The binder covers a patch of strands and neighboring loops on YdaF, a putative ribosomal N-acetyltransferase from unclassified Acidobacteriota, where hydrophobic and charged side chains lie close together. Nothing here is measured in a lab: structures and outcomes alike are computed.

Target: MPAAIAVSGAPITLRPVQPADAPCLLAWRREPSVGRHQPLREMTLSELHAELATLRPSELWRGEGSRFQWLVLAGWKPVGWITLFVVSWEHGLAEIGYALGTEHQGKGWMRPALAQLLRELFTRTSLYRIEARCACGNVASRRLLERLGFREEGVLRGYFRLRGERLDNCLYALLRPDWAAGAFAGPETGRS

Starting binder, 63 residues: MSILEKILSKLNPHDRRKFMFFLDDQRRKSKKEGKSSKLSDSDIVKYFNEFRDGNGFYKVDLK

Backbone model:
């Protein structure tokens, strides 16, 4: 009788979030490790569902809209999310955020997810500068950004309060010309 | 003080500039749609909530 074979190394993909994803996203938002370095807004299921229903993913490819969110999938399994906030289409300025559910952290999954998204953003939109911020003590997130080719540009001292202390944020940015130089085009281009 | 001044006073300099860029982008979109480019106080609060939610997780008391 053949043994069942466990699948490992599942492909990492993205899809736009849908309102039906609200329970999954809400469960992750409530996990302590997910909010360890950032003060996630408290939300009911109804509130989150309503916010997801307002998203218009196709606007991104027309250079419109400001808020976008993707579910990160390992194989068929949802494992986290990525957000994009377009500050200005005129200046081509946006900011990303991201998180993995607790049991999906530490597996190297966010790097290929972000690499895929950055490729889509820089090849299909007019975005020029993509910013990311993380608590300066969030070593894993800082390493991830550096591996994706983001450069640290400064420290936002005392940026927010979390669990009774002020935390510094480290500001990172990735520019289109630096991405286009081929060093950070994503896993399909042979970068390991 | 105006609602805009109140909001800006509670943001660090980096976020102040980004919020002003975001407001300018909304003014341009409004003008393109044939509306006034002037934003009401309720518009400014609405756009700050969108900015705050999109920029993560930042609470600002607007009272």
């Amino acid at each position: 009788m053949p043994a069942a074979i466990a699948v490992s190394g599942a492909p990492i993909t993205l899809r736009p979030v849908q309102p039906a994803d609200a329970p999954c996203l809400l469960a992750w938002r409530r996990e302590p490790s997910v909010g360890r370095h950032q003060p996630l807004r408290e939300m009911t299921l109804s509130e989150l569902h309503a916010e997801l229903a307002t998203l218009r993913p196709s606007e991104l490819w027309r250079g419109e809209g400001s808020r976008f969110q993707w579910l990160v999938l390992a194989g068929w399994k949802p494992v986290g999310w990525i957000t994009l906030f377009v500050v200005s289409w005129e200046h081509g300025l946006a900011e990303i955020g991201y998180a993995l559910g607790t049991e999906h952290q530490g597996k190297g999954w966010m790097r290929p997810a972000l690499a895929q998204l950055l490729r889509e953003l820089f090849t299909r939109t007019s975005l020029y500068r993509i910013e990311a911020r993380c608590a300066c003590g969030n070593v894993a997130s800082r390493r991830l950004l550096e591996r994706l080719g983001f450069r640290e540009e400064g420290v936002l001292r005392g940026y927010f309060r979390l669990r009774g202390e002020r935390l510094d944020n480290c500001l990172y940015a990735l520019l289109r010309p630096d991405w286009a130089a081929g060093a950070f085009a994503g896993p399909e281009t042979g970068r390991s | 003080m105006s609602i805009l001044e109140k909001i800006l006073s509670k943001l660090n300099p980096h976020d102040r500039r980004k919020f002003m860029f975001f407001l300018d982008d909304q003014r341009r979109k409004s003008k393109k749609e044939g509306k006034s480019s002037k934003l009401s106080d309720s518009d400014i609060v609405k756009y700050f909530n969108e900015f705050r939610d999109g920029n993560g997780f930042y609470k600002v008391d607007l009272k």

Each candidate alters the binder and is compared with the parent sequence, the best design up to that point. Substitutions carry forward only where stated.

Problem: Phe22, in the binder's second helix, rests against the target's Ser66, Phe85 and Val87. Is F22M a weaker or stronger partner?

Solution: Weaker, by prediction. Methionine reaches only Phe85, suggesting that this patch needs the breadth of a ring.

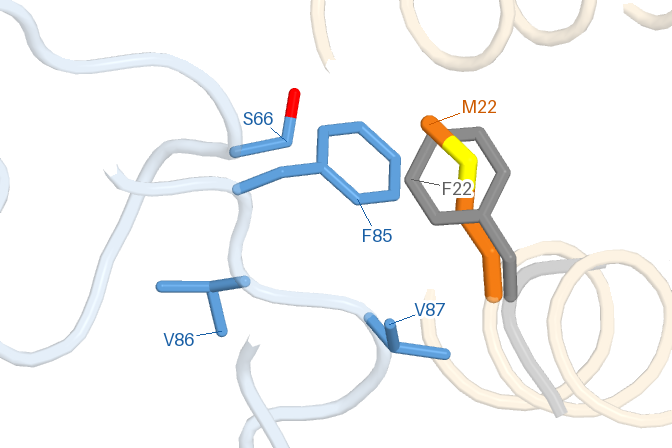
F22M near Ser66, Phe85 and Val87, with the old side chain gray, the new one orange and target residues blue. Here and below, any dashes link polar atoms that lie close in one sampled model; the text follows the consensus of the predictions, so the two can differ.

Problem: Asp15, in the same helix, hydrogen-bonds to the target's Tyr159. What is the verdict on D15Y: tighter, looser or the same?

Solution: Predicted looser. Tyrosine hydrogen-bonds to the target's Arg133 and Tyr159, but the binder's His14 loses its bond to Glu131. The added bulk may displace that neighbor.

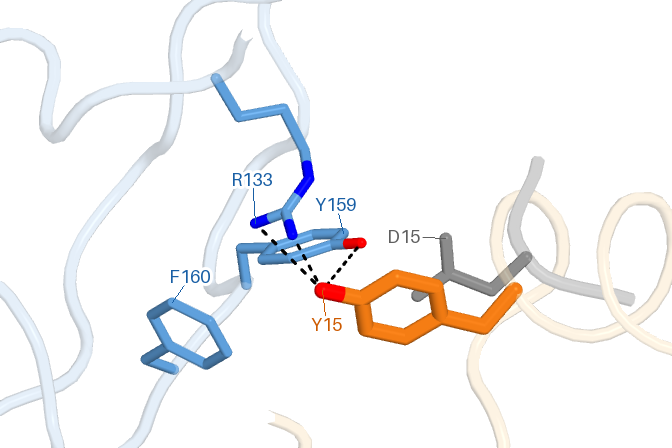
D15Y near Arg133, Tyr159 and Phe160.

Problem: Would you expect D15K, replacing that same partner of Tyr159, to help engagement?

Solution: No, it should hinder it. Lysine touches Tyr159 without a hydrogen bond, the binder shifts, and His14 again loses the target's Glu131. A short acid seems to fit best.

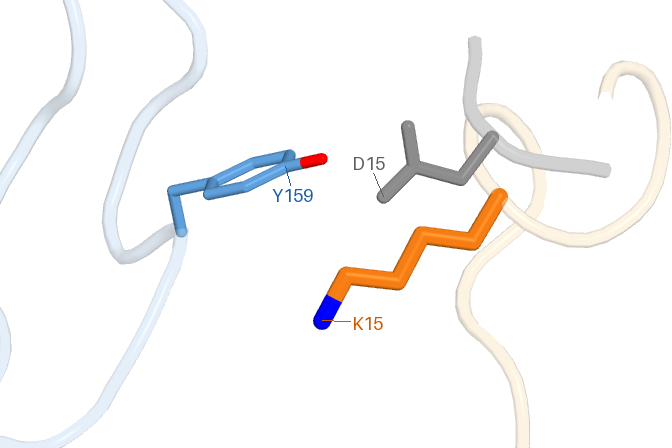
D15K beside Tyr159.

Problem: Phe51, in the binder's third helix, leans on the target's Phe85. Briefly, what is the expected effect of F51L?

Solution: It is expected to diminish binding. Leucine still meets Phe85, but the binder's Asp25 loses its bonds to the target's backbone at Trp89 and Glu90. The larger ring may help seat the whole binder.

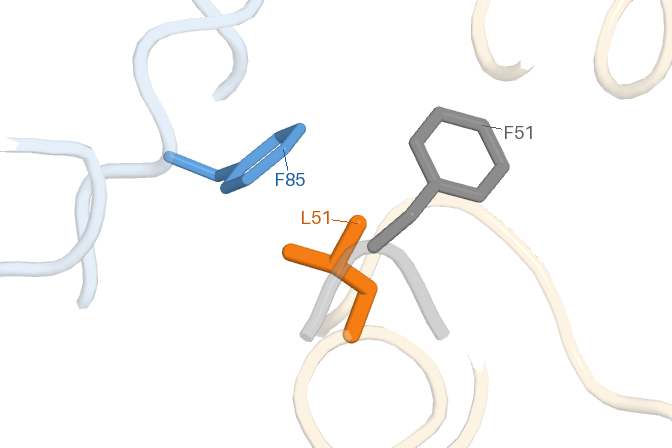
F51L beside Phe85.

Problem: The binder's loop residue Phe57 lies against the target's Gln38 and Pro39. In your opinion, does F57M push affinity up or down?

Solution: Up, as modelled, and F57M enters the parent sequence. Methionine only grazes the target's Arg133 and Tyr159, so the contacts do not explain the gain.

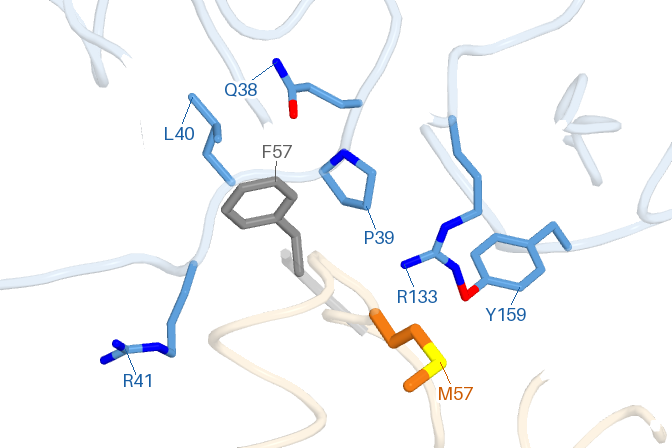
F57M with Gln38, Pro39, Arg133 and Tyr159.

Problem: The binder's loop residue Asn12 now just brushes the target's Leu156 and Tyr159. Is N12M worth synthesizing for tighter binding?

Solution: No, it is predicted to bind worse. Methionine sits more firmly against Tyr159, which leaves the loss unexplained.

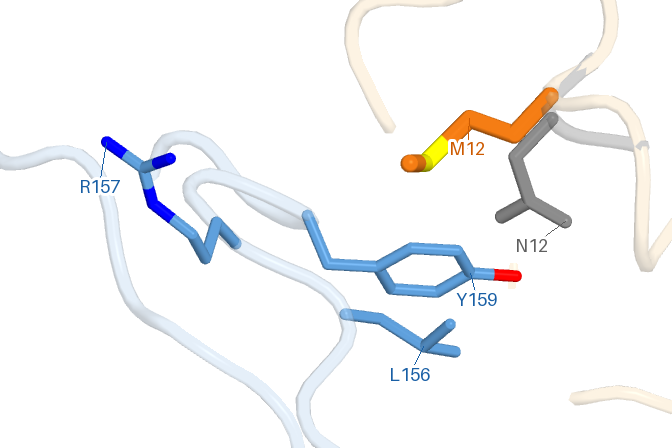
N12M near Leu156 and Tyr159.

Problem: The next candidate pairs N12Q, at that light contact, with K18T. The binder's Lys18, in the second helix, touches the target's Val87 and forms salt bridges with Glu95 and Glu131. Weaker or stronger?

Solution: Weaker, the prediction suggests. Glutamine meets Tyr159 and threonine keeps Val87, but the salt bridges vanish, along with the bond from the binder's His14 to Glu131. Lost charge pairing is a plausible cause, though neither substitution is isolated.

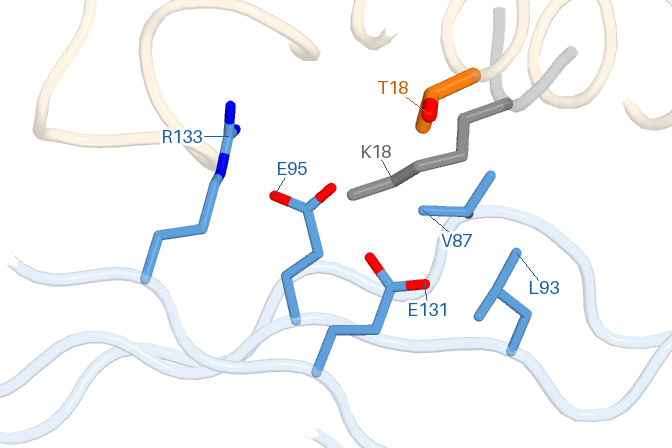
K18T near Val87, Glu95 and Glu131.

Problem: The binder's Phe22 covers Ser66, Phe85 and Val87, while its third-helix Asn55 touches Phe85 and bonds through its backbone to the target's Arg133. Is F22Y with N55H tighter, looser or the same?

Solution: About the same, as computed, so the parent sequence stays. The old contacts survive, and tyrosine and histidine add hydrogen bonds to the target's Ser66 and Glu95, respectively. These may merely replace bonds to water, or the two effects may cancel.

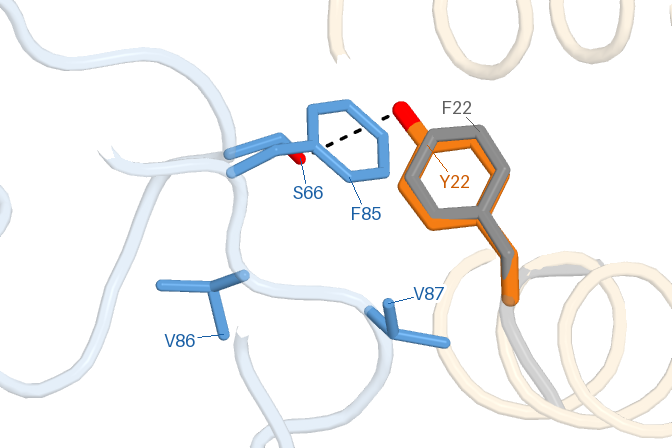
F22Y near Ser66, Phe85 and Val87.

Problem: In the binder's second helix, Phe21 contacts the target's His91 and Leu93, and Asp25 hydrogen-bonds to Ser88 and the Trp89 backbone. Should F21L with D25E help engagement?

Solution: Yes, it should, and both join the parent sequence. Leucine skims Val87, His91 and Leu93. Glutamate gives up the Ser88 bond but keeps the backbone bond and lies along Ser88 and Trp89. The pair may fit this edge more comfortably, though the credit cannot be divided.

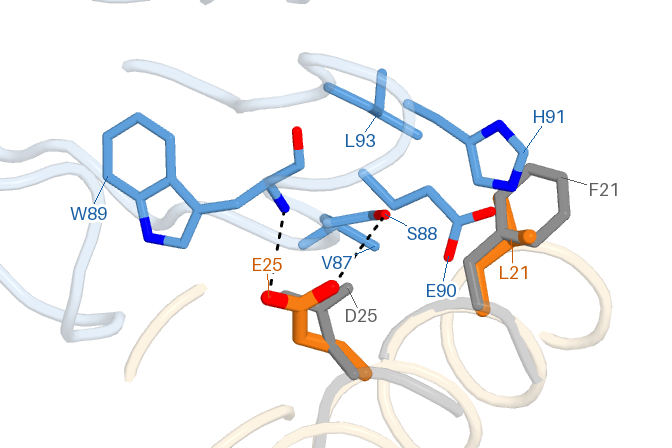
F21L and D25E near Ser88, Trp89, His91 and Leu93.

Problem: The binder's Asn55 still meets the target's Phe85 and Arg133. In short, what is expected of N55Y?

Solution: Diminished binding is expected. Tyrosine lies against Glu95 and Arg133 but loses both the Phe85 contact and the backbone bond. It is probably too large to sit as asparagine and histidine do.

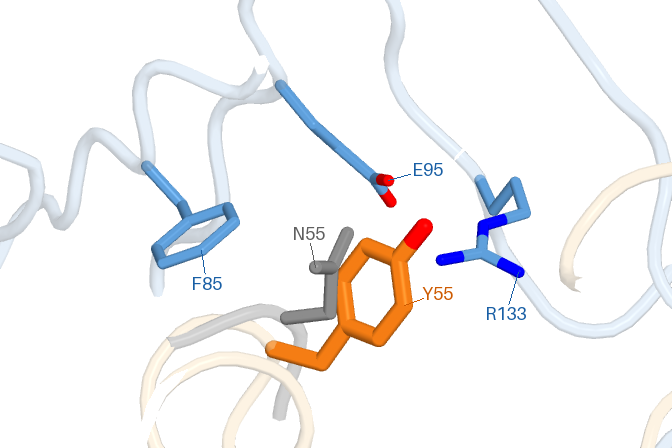
N55Y near Phe85, Glu95 and Arg133.

Problem: The binder's Leu21 only skims the target's Val87, His91 and Leu93. Does L21K send affinity up or down?

Solution: Far down, by prediction. Lysine grazes Val87 and Leu93 and finds no salt bridge. A charge beside these hydrophobic groups is probably costly, and new like-charge encounters, including the binder's Glu25 with the target's Glu90, may add to the penalty.

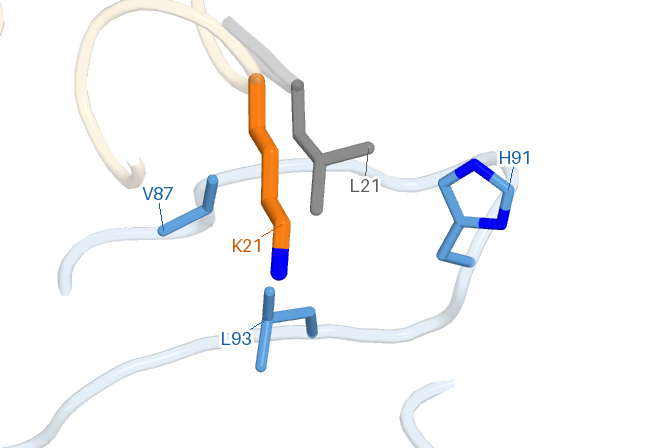
L21K near Val87, His91 and Leu93.

Problem: Is N55T, replacing the binder's asparagine beside the target's Phe85 and Arg133, worth making?

Solution: Yes, predicted binding improves, and N55T joins the parent sequence. Threonine keeps Phe85 and the backbone bond to Arg133 and adds contact with Glu95, while the binder's Lys18 settles against Glu131. A compact, branched side chain seems to suit this space.

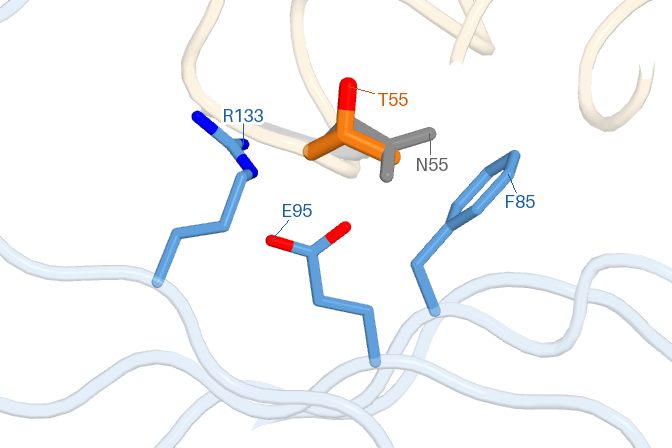
N55T near Phe85, Glu95 and Arg133.

Problem: The binder's Lys18 touches the target's Val87 and pairs with Glu95 and Glu131, despite the positive Arg133 nearby. Is K18I a weaker or stronger partner?

Solution: Weaker, it appears from the prediction. Isoleucine makes only glancing contacts and, like threonine, cannot form salt bridges. Pairing with the acids seems to outweigh any repulsion from Arg133.

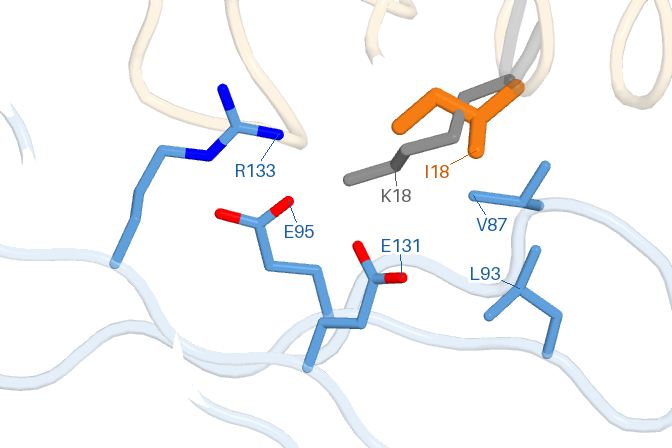
K18I near Val87, Glu95, Glu131 and Arg133.

Problem: Asp53, in the binder's third helix, forms a salt bridge with the target's Arg41 but sits near the negative Glu51. Your verdict on D53W?

Solution: Predicted to be about the same, so it is set aside. Tryptophan hydrogen-bonds to Glu51 and spreads over the target's Arg67, Phe68, Thr83 and Phe85. The added surface may only offset the lost salt bridge.

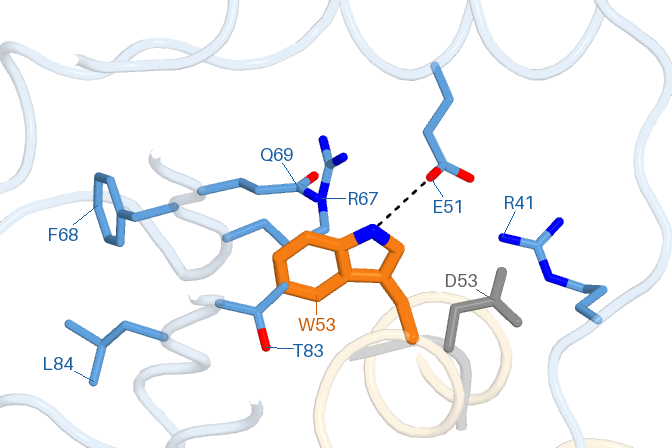
D53W near Arg41, Glu51, Arg67 and Phe68.

Problem: The binder's loop residue Lys59 touches the target's Pro39. Would you expect K59E to help?

Solution: No, predicted engagement is essentially unaffected. Glutamate finds no lasting partner and the binder shifts, suggesting that the Pro39 contact contributes little.

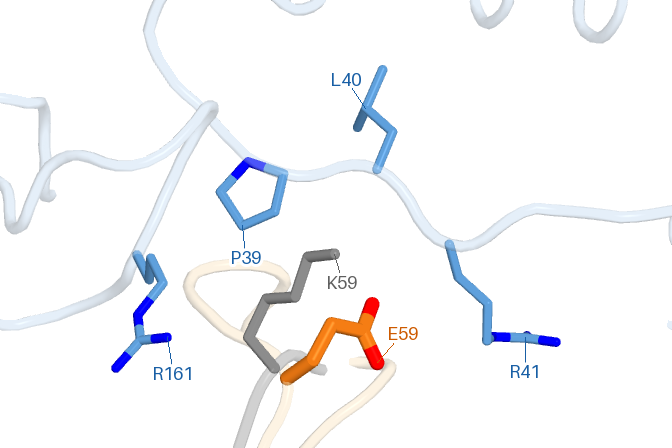
K59E near Pro39, Arg41 and Arg161.

Problem: The binder's Glu25 lies along the target's Ser88 and Trp89, and its Asp53 pairs with Arg41. What is the short answer on E25D with D53S?

Solution: They are expected to diminish binding. Aspartate bonds to Ser88 and the backbone of Trp89 and Glu90, while serine hardly reaches Arg41 or Glu51. Losing the salt bridge without tryptophan's compensating surface could be responsible, but so could shortening residue 25.

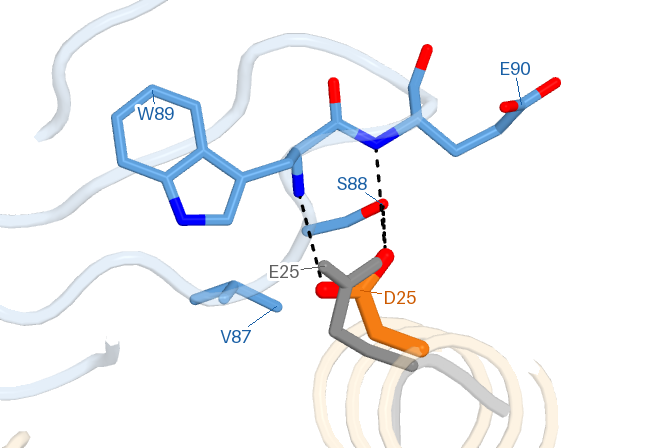
E25D near Ser88, Trp89 and Glu90.

Problem: The binder's loop residue Gly56 makes faint contact with the target's Pro39, Arg133 and Phe160. Which way does G56T move affinity?

Solution: Neither way, as modelled. Threonine brushes Gln38 and Glu95, and the binder's Met57 and Tyr58 lose some contacts. This loop seems to tolerate rearrangement.

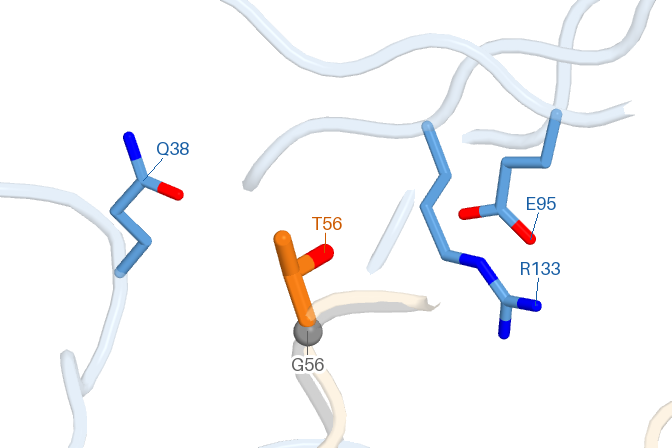
G56T near Gln38, Glu95 and Arg133.

Problem: Tyr58, in that binder loop, lies along the target's Pro39, Leu40 and Arg41 and hydrogen-bonds to the Leu40 backbone. Is Y58P worth synthesizing for tighter binding?

Solution: Probably not, as predicted binding looks unchanged. Proline meets the target's Tyr159 and Phe160 instead, perhaps trading one modest foothold for another.

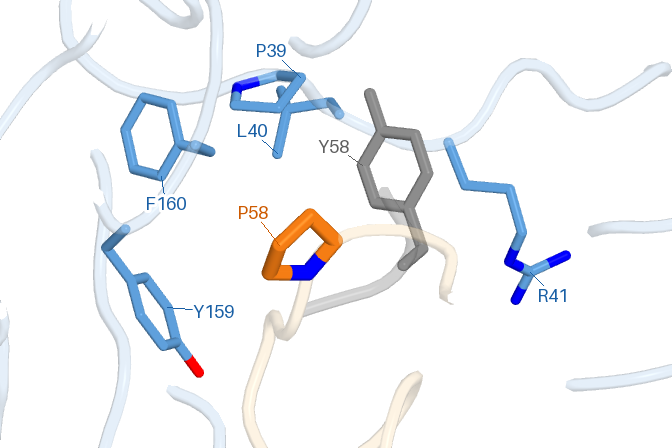
Y58P with Pro39, Leu40, Arg41, Tyr159 and Phe160.

The best design carries F21L, D25E, N55T and F57M. It is predicted to bind far better than the start, with a confidently modelled interface.

Final binder: MSILEKILSKLNPHDRRKFMLFLDEQRRKSKKEGKSSKLSDSDIVKYFNEFRDGTGMYKVDLK

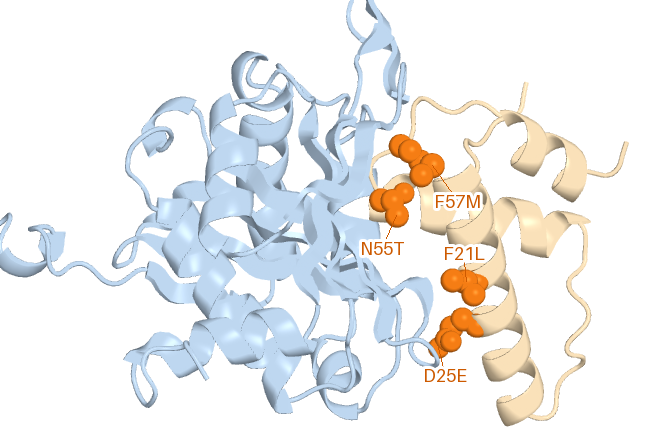
The final complex, with the target pale blue, the binder pale orange and side chains that differ from the start as orange spheres.

The predictions favor aromatic rings at binder positions 22 and 51 against the target's Phe85, with the former also covering Val87. They favor lysine at 18 to pair with Glu95 and Glu131, and aspartate at 15 to bond with Tyr159 while leaving the binder's His14 bonded to Glu131. Position 55 does best with a compact threonine that preserves the backbone bond to Arg133. Leucine at 21 and glutamate at 25 are favored as a pair beside the target's Ser88 to Leu93. Position 53 accepts either an acid facing Arg41 or a broad tryptophan. The binder's loop from 56 to 59 is tolerant, though methionine is preferred to phenylalanine at 57.

Above all, the predictions argue against lysine at 21. They also disfavor long or bulky side chains at 15, tyrosine at 55, methionine at 12, and losing the charge at 18 or the rings at 22 and 51. Extra contacts alone do not reliably improve predicted binding to this surface.